The target is ATP synthase subunit delta from an Acidobacteriota bacterium.

Target sequence: MSVQARVAKRYSKAFVNAFSEAGTLERELEFLQSICKLKRASGDLDRYLMNVTVKAKQKAEVVKTLCKEMNASDMMTRFLVLLAEKGRLNCLDEIEAAVMDRVNEMQNVRNVSIVSSAPLTEVNRKQMVEALSSTLSSQVRLKEEVDPDIWGGAIVRVGSTVYDGSLKGKMKRLREELVKEK

Starting minibinder: SKEEEIIKLFKKIAKKYPNDKEVGLKAIELMVKVADAEDDDDDDDDDDLEEIYNAFAALMKEADKKKKQ

Co-folded model of the target and the binder:
């Protein structure tokens, strides 16, 4: 994972937490998409905001002006101006993508990784997706990997949480842990 | 984790003061600081997050004082 992807993931958490608590997440995501589209469409703007010799204060003034002209909310303006001041505008497209990924997780679509000693049959895959969907109360997009070095059973990753061993017994434990986090 | 505690405190502030723009703007600033802290693996991250947590707690204390006036 690139440094820009790690940074973008952290800023996407801040974006989603702040704006979902304000009840404006969908609107502010639309704005983020619009300003990224404008930046990509304007070669001069893109080059200016990506130029490391331009001082952060200068970039922040441009961002503030853009937010005013595009009728951004005060909170969105503050977020983007702070990004400019921190020198993170070069990650803005990555932040947009990471916010979209996080919003997909919230809308009951979860990416789950599974590592098994042999490829899953279609029947086992379907059963796994159904079991995980029920446990996570979400639609599940399964990413499969095969590692012949593991000893029987499977390793299941949900975000940063890893569950090892028999899936039947561990699914009950996983559900109990996720319910507690609500 | 300290990040999770900060998020819980932010949610309390947002629920209690949903219409206070000053509180909202400061909370955005503090959430960006959380993003800017290095994560994962050392005491420097914990010290930075502790400072941010204390800033959120102070924000709530200041907002509580305004409401009681």
């Amino acid at each position: 994972m690139s440094v820009q992807a790690r940074v973008a993931k952290r800023y996407s958490k801040a974006f989603v937490n702040a704006f979902s608590e304000a009840g404006t997440l969908e609107r502010e995501l639309e704005f983020l998409q619009s300003i990224c589209k404008l930046k990509r469409a304007s070669g001069d703007l893109d080059r200016y905001l990506m130029n490391v010799t331009v001082k952060a204060k200068q970039k922040a003034e441009v961002v503030k002006t853009l937010c005013k002209e595009m009728n951004a909310s005060d909170m969105m303006t503050r977020f983007l101006v702070l990004l400019a001041e921190k020198g993170r505008l070069n990650c803005l497209d990555e932040i947009e993508a990471a916010v979209m990924d996080r919003v997909n997780e919230m809308q009951n679509v979860r990416n789950v990784s599974i590592v098994s000693s042999a490829p899953l049959t279609e029947v086992n895959r379907k059963q796994m997706v159904e079991a995980l969907s029920s446990t996570l109360s979400s639609q599940v997009r399964l990413k499969e990997e095969v590692d012949p070095d593991i000893w029987g059973g499977a390793i299941v990753r949900v975000g940063s949480t890893v569950y090892d061993g028999s899936l039947k017994g561990k699914m009950k434990r996983l559900r109990e842990e996720l319910v507690k986090e609500k | 984790s300290k990040e999770e505690e900060i998020i819980k405190l932010f949610k309390k502030i947002a629920k209690k003061y949903p219409n206070d723009k000053e509180v909202g703007l400061k909370a955005i600033e503090l959430m960006v600081k959380v993003a800017d802290a290095e994560d994962d693996d050392d005491d420097d991250d914990d010290d930075d997050l502790e400072e941010i947590y204390n800033a959120f707690a102070a924000l709530m204390k200041e907002a509580d004082k305004k409401k009681k006036q």

All structures and binding outcomes here are computed rather than measured.

Does M31L gain or lose affinity compared with the starting design? Binder M31, on helix 2, rests against target A14 and N17. The variant is predicted to gain a great deal and becomes the reference. L31 touches target A14 and A18, while binder E3 loses its salt bridge to target K13. Compact, branched leucine probably fits this alanine surface better than flexible methionine.

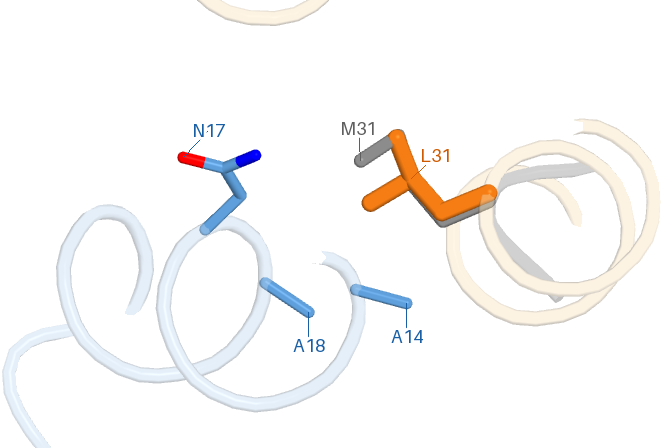
M31L beside target A14, N17 and A18, with the old side chain gray, the new one orange and target residues blue. In every panel, a dashed line is a polar contact in that particular model; the discussion ignores those that don't recur across predictions.

Is L25V with D36S a help, a hindrance or neither? Binder L25 lies against target D74, M75 and R78, while binder D36 hydrogen-bonds to target Y11 and forms salt bridges with K86 and R88. The pair is a major predicted hindrance. No reliable bound structure emerges. Serine lacks aspartate's charge and valine has less reach than leucine, so either could be responsible.

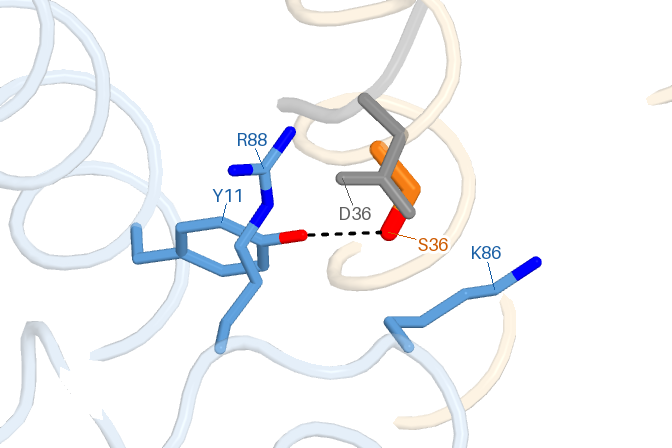
D36S with target Y11, K86 and R88.

What do K15R and D39I do to affinity? Binder K15 has no steady contact, and D39 pairs with target R10 and R88. Predicted affinity holds about steady, so the reference stays. R15 forms a salt bridge with target E21, and I39 settles against target V7, R10 and Y11. These gains may simply offset the charge pairing given up at position 39.

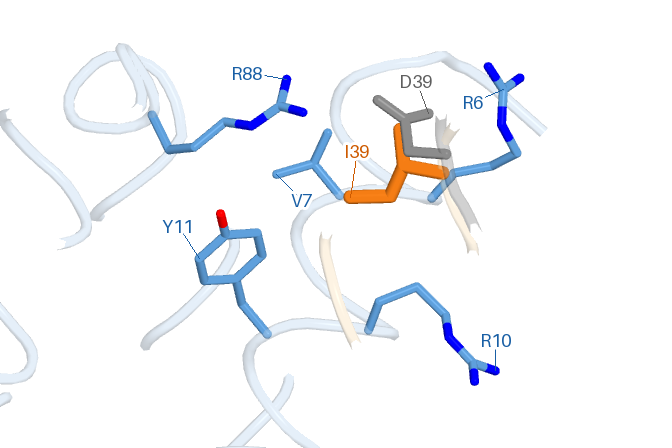
D39I with target R6, V7, R10, Y11 and R88.

Does a variant combining K15R and D39I with L25I and E38M bind more or less tightly? Binder L25 touches target D74, M75 and R78, and E38 leans on target R10. It binds more tightly in the prediction, and all four substitutions enter the reference. R15 again pairs with target E21, I25 keeps D74 and R78, M38 lies along R10 with a backbone hydrogen bond to it, and I39 touches V7 and R10. Binder E3 now pairs with target R10 and K13. Since K15R and D39I together were neutral, the added substitutions probably matter, though this variant cannot separate them.

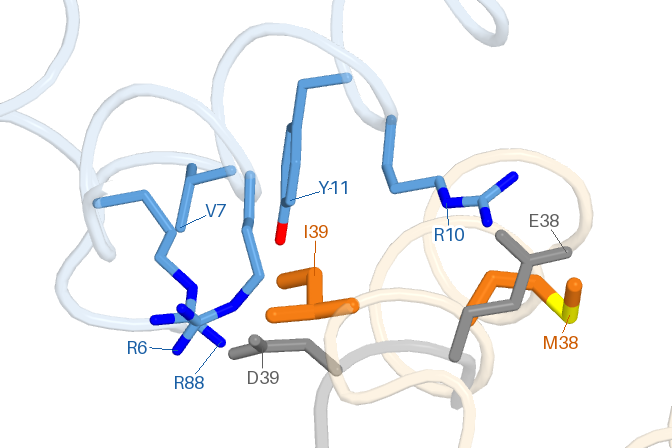
D39I and E38M with target R6, V7, R10, Y11 and R88.

Does D36T gain or lose affinity? Binder D36 touches and hydrogen-bonds to target Y11 and pairs with K86 and R88. The variant loses much of its predicted affinity. T36 keeps the hydrogen bond but none of the other contacts. A polar group alone is apparently not enough, and this basic patch seems to need a negative charge.

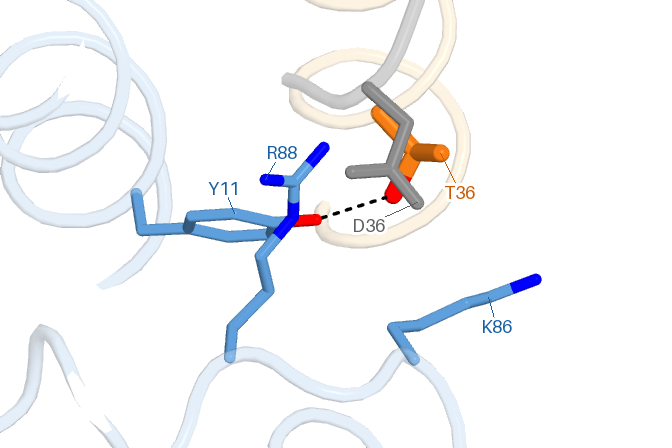
D36T with target Y11, K86 and R88.

What is the verdict on D41G with K67A? Binder D41, in a loop, forms a salt bridge with target R10, while K67 on helix 3 has no steady contact. They are a predicted help, and both join the reference. Neither new residue holds a contact with the target, so the interface does not explain the gain. Glycine might relax the loop, or alanine might favor the helix.

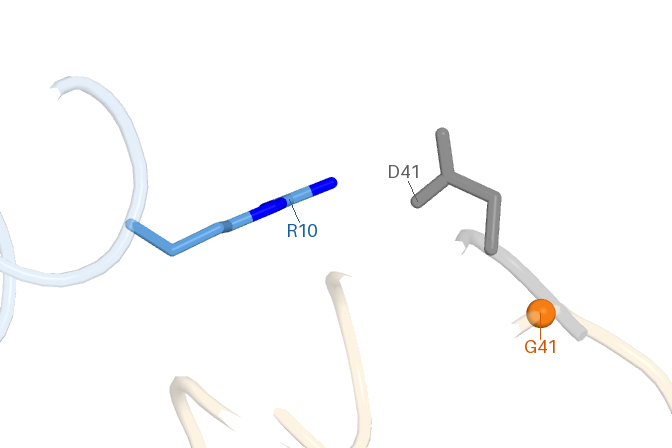
D41G with target R10.

What happens to affinity with I7R, R15Y, K21R and D36L? Binder I7 touches target N17, R15 pairs with target E21, binder K21 just grazes target D74, and D36 holds target Y11, K86 and R88. Predicted affinity falls sharply. The variant has no dependable placement on the target. Losing the charge at 36 is a plausible cause given D36T, but the other substitutions may contribute.

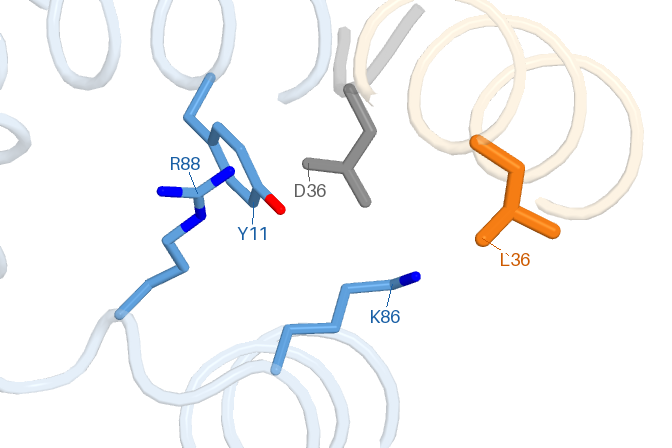
D36L with target Y11, K86 and R88, the variant overlaid on the earlier design's pose.

Is binding tighter or weaker with G24L and A35I? Binder G24 only brushes target M75, and A35 sits against target R10 and Y11. The modelled binding is far weaker. The binder's position becomes uncertain. Both substitutions add bulk to helix 2, and one or both may prevent it from lying close to the target.

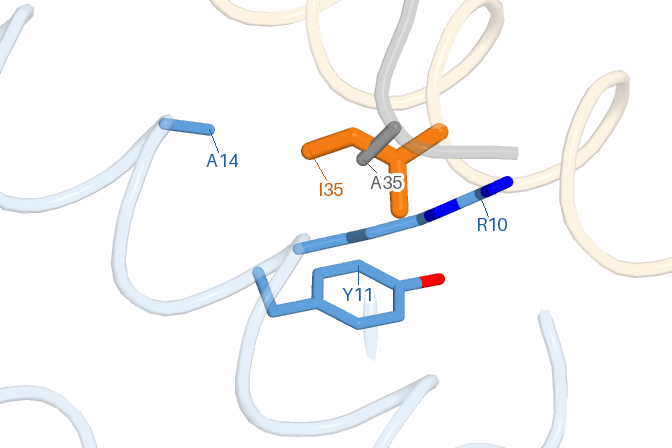
A35I with target R10, Y11 and A14.

Does E4D gain or lose affinity? Binder E4, on helix 1, makes no lasting contact with the target. Neither: predicted affinity is essentially conserved, and the reference is unchanged. D4 makes no lasting contact either, and keeping the same charge outside the interface probably disturbs little.

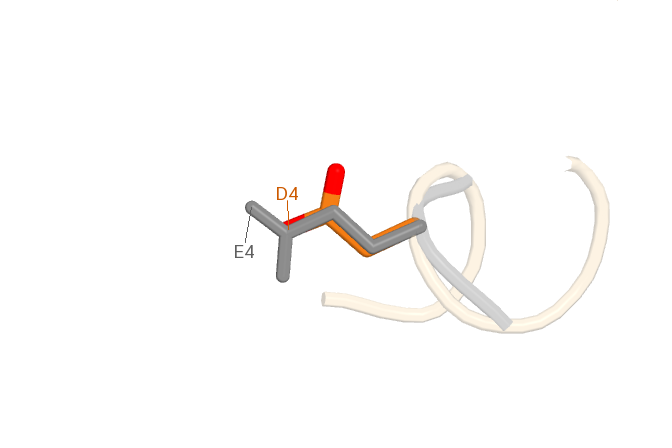
E4D, with no target residue close enough to be drawn.

Do F10D, I28A, V32A and D36Y help or hinder? Binder F10 covers target N17, A18 and E21, and I28 meets target A18, F19, M75 and F79. Binder V32 touches target Y11, F79, L82 and K86, next to D36 and its salt bridges. Together they are a severe predicted hindrance. No convincing complex forms. The variant strips away much of the hydrophobic face as well as the charge at 36, so the blame cannot be assigned to one position.

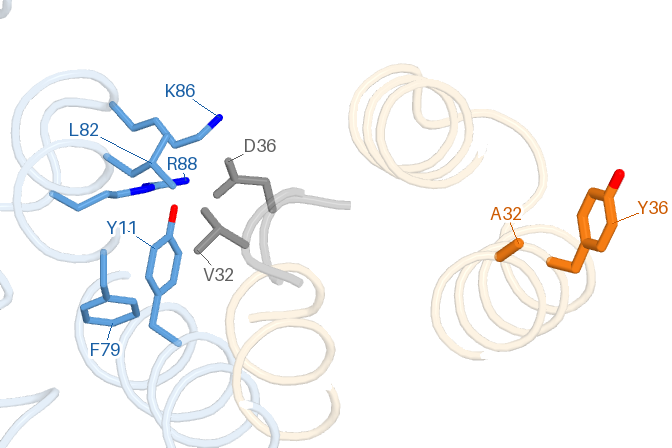
D36Y and V32A with target Y11, F79, L82, K86 and R88, the variant overlaid on the earlier design's pose.

What does I39D, a return to the starting residue, do to affinity? Binder I39 nestles against target V7, R10 and Y11. It lowers predicted affinity steeply. D39 forms a salt bridge with R10 but gives up the nonpolar contacts, and binder D36 no longer rests against target Y11. Covering this patch appears to be worth more than the charge pair here. D39I was neutral alongside K15R earlier, so its value may depend on neighbors such as binder M38.

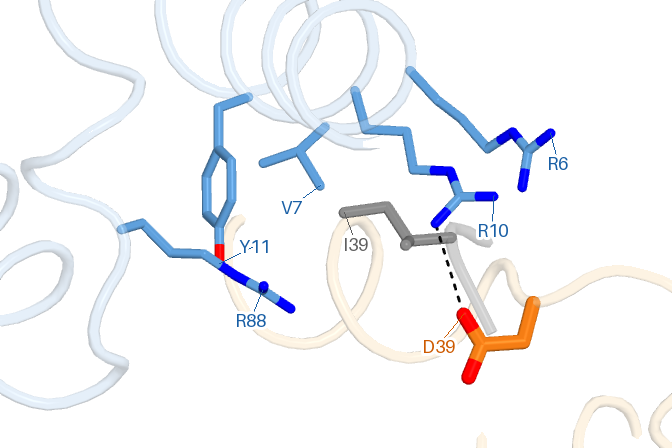
I39D with target R6, V7, R10, Y11 and R88.

Does the variant with I28M and D36L bind more or less tightly? Binder I28 sits among target A18, F19, M75 and F79, and D36 engages target Y11, K86 and R88. It is predicted to bind much less tightly. Its bound arrangement is left unresolved. Removing the aspartate could be enough to account for this, so the variant says little about methionine at 28.

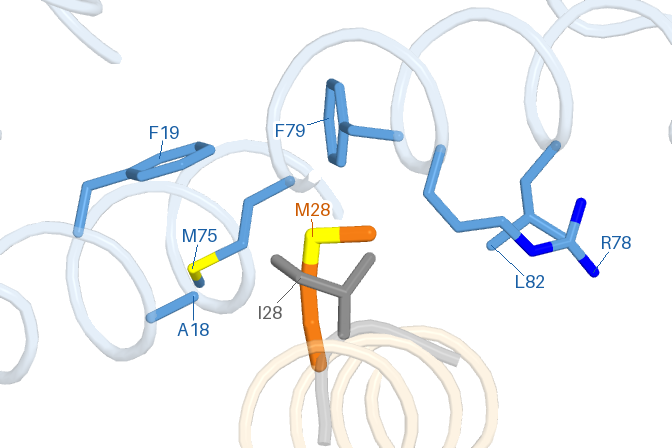
I28M with target A18, F19, M75, R78, F79 and L82, the variant overlaid on the earlier design's pose.

Is affinity gained or lost with K11Y, I25D, E29W and A35V? Binder K11 touches target E21, I25 touches target D74 and R78, E29 pairs with R78 and touches L82, and A35 lies against target R10 and Y11. The predicted loss is large. There is no trustworthy structure to inspect. Plausible causes include an acid placed near target D74, the missing partner for R78 and crowding at 35.

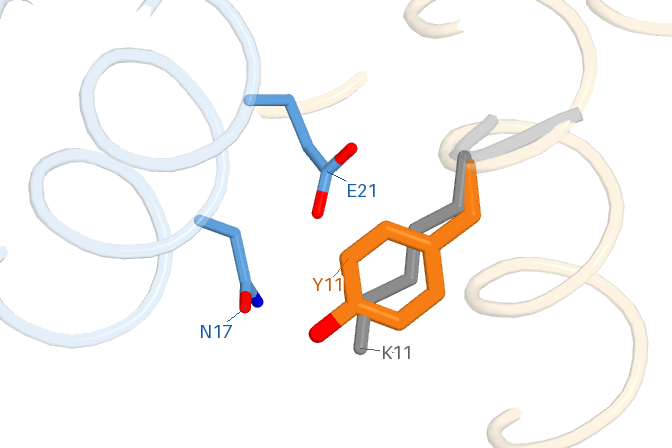
K11Y with target N17 and E21, the variant overlaid on the earlier design's pose.

Is M38E, which restores the starting residue, a help or a hindrance? Binder M38 lies along target R10. It is a predicted hindrance. E38 still touches R10 and even adds a salt bridge. Methionine may better suit the arginine's hydrocarbon stem, and another acid may add little when binder E3 already pairs with R10.

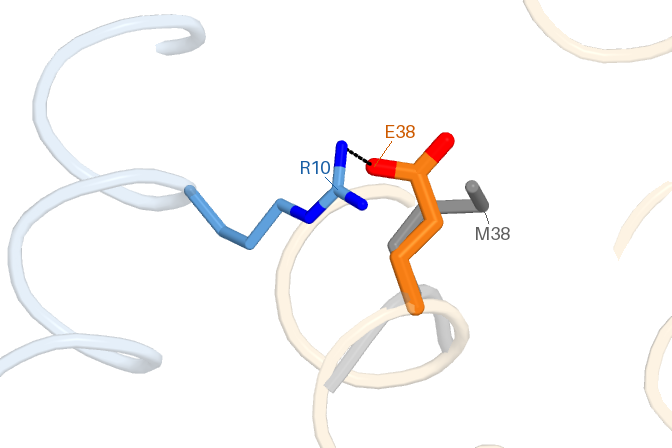
M38E with target R10.

What does E3Q do to affinity? Binder E3 forms salt bridges with target R10 and K13. It lowers the predicted affinity. Q3 only skims those residues, and binder I7 loses contact with target N17. Glutamine is similar in size but neutral, which suggests that the charge helps hold this end of helix 1 against the target.

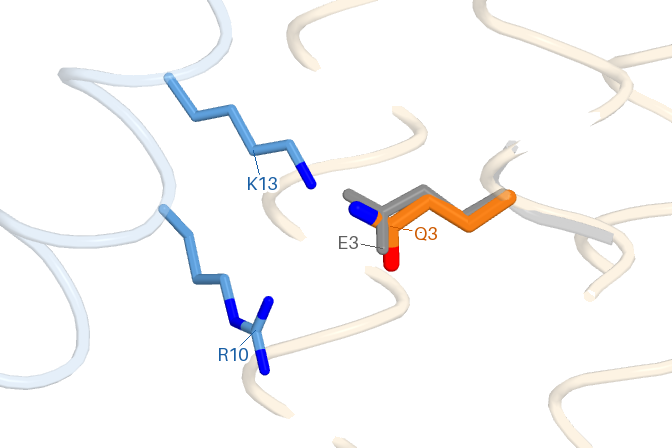
E3Q with target R10 and K13.

The best design is the reference established by D41G and K67A, which also carries K15R, L25I, M31L, E38M and D39I. It is predicted to bind far better than the start, with a confidently modelled interface.

Final sequence: SKEEEIIKLFKKIARKYPNDKEVGIKAIELLVKVADAMIDGDDDDDDDLEEIYNAFAALMKEADKKAKQ

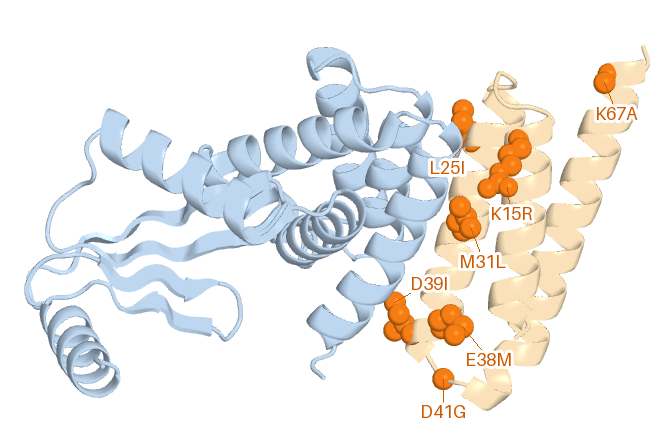
The whole final complex, with the target pale blue, the binder pale orange and side chains that differ from the start as orange spheres.

The predictions favor a hydrophobic face on helix 2, bordered by well-placed charges. Binder I28 and V32 cover the patch around target Y11, F19, M75, F79 and L82, with binder F10 and I25 alongside, although none was changed alone. Single substitutions give firmer support for leucine at 31 against target A14 and A18, methionine at 38 along target R10, and isoleucine at 39 against target V7, R10 and Y11.

Among the charges, the predictions favor aspartate at 36 for target K86 and R88, and glutamate at 3 for target R10 and K13. Binder R15 and E29 pair with target E21 and R78, though their separate worth is untested. Avoid removing the charge at 36 or 3, and be wary of bulk at 24 and 35, which was tried only in combinations. Also avoid adding acids just because target R10 is nearby: at binder positions 38 and 39, nonpolar side chains are predicted to do better than salt bridges.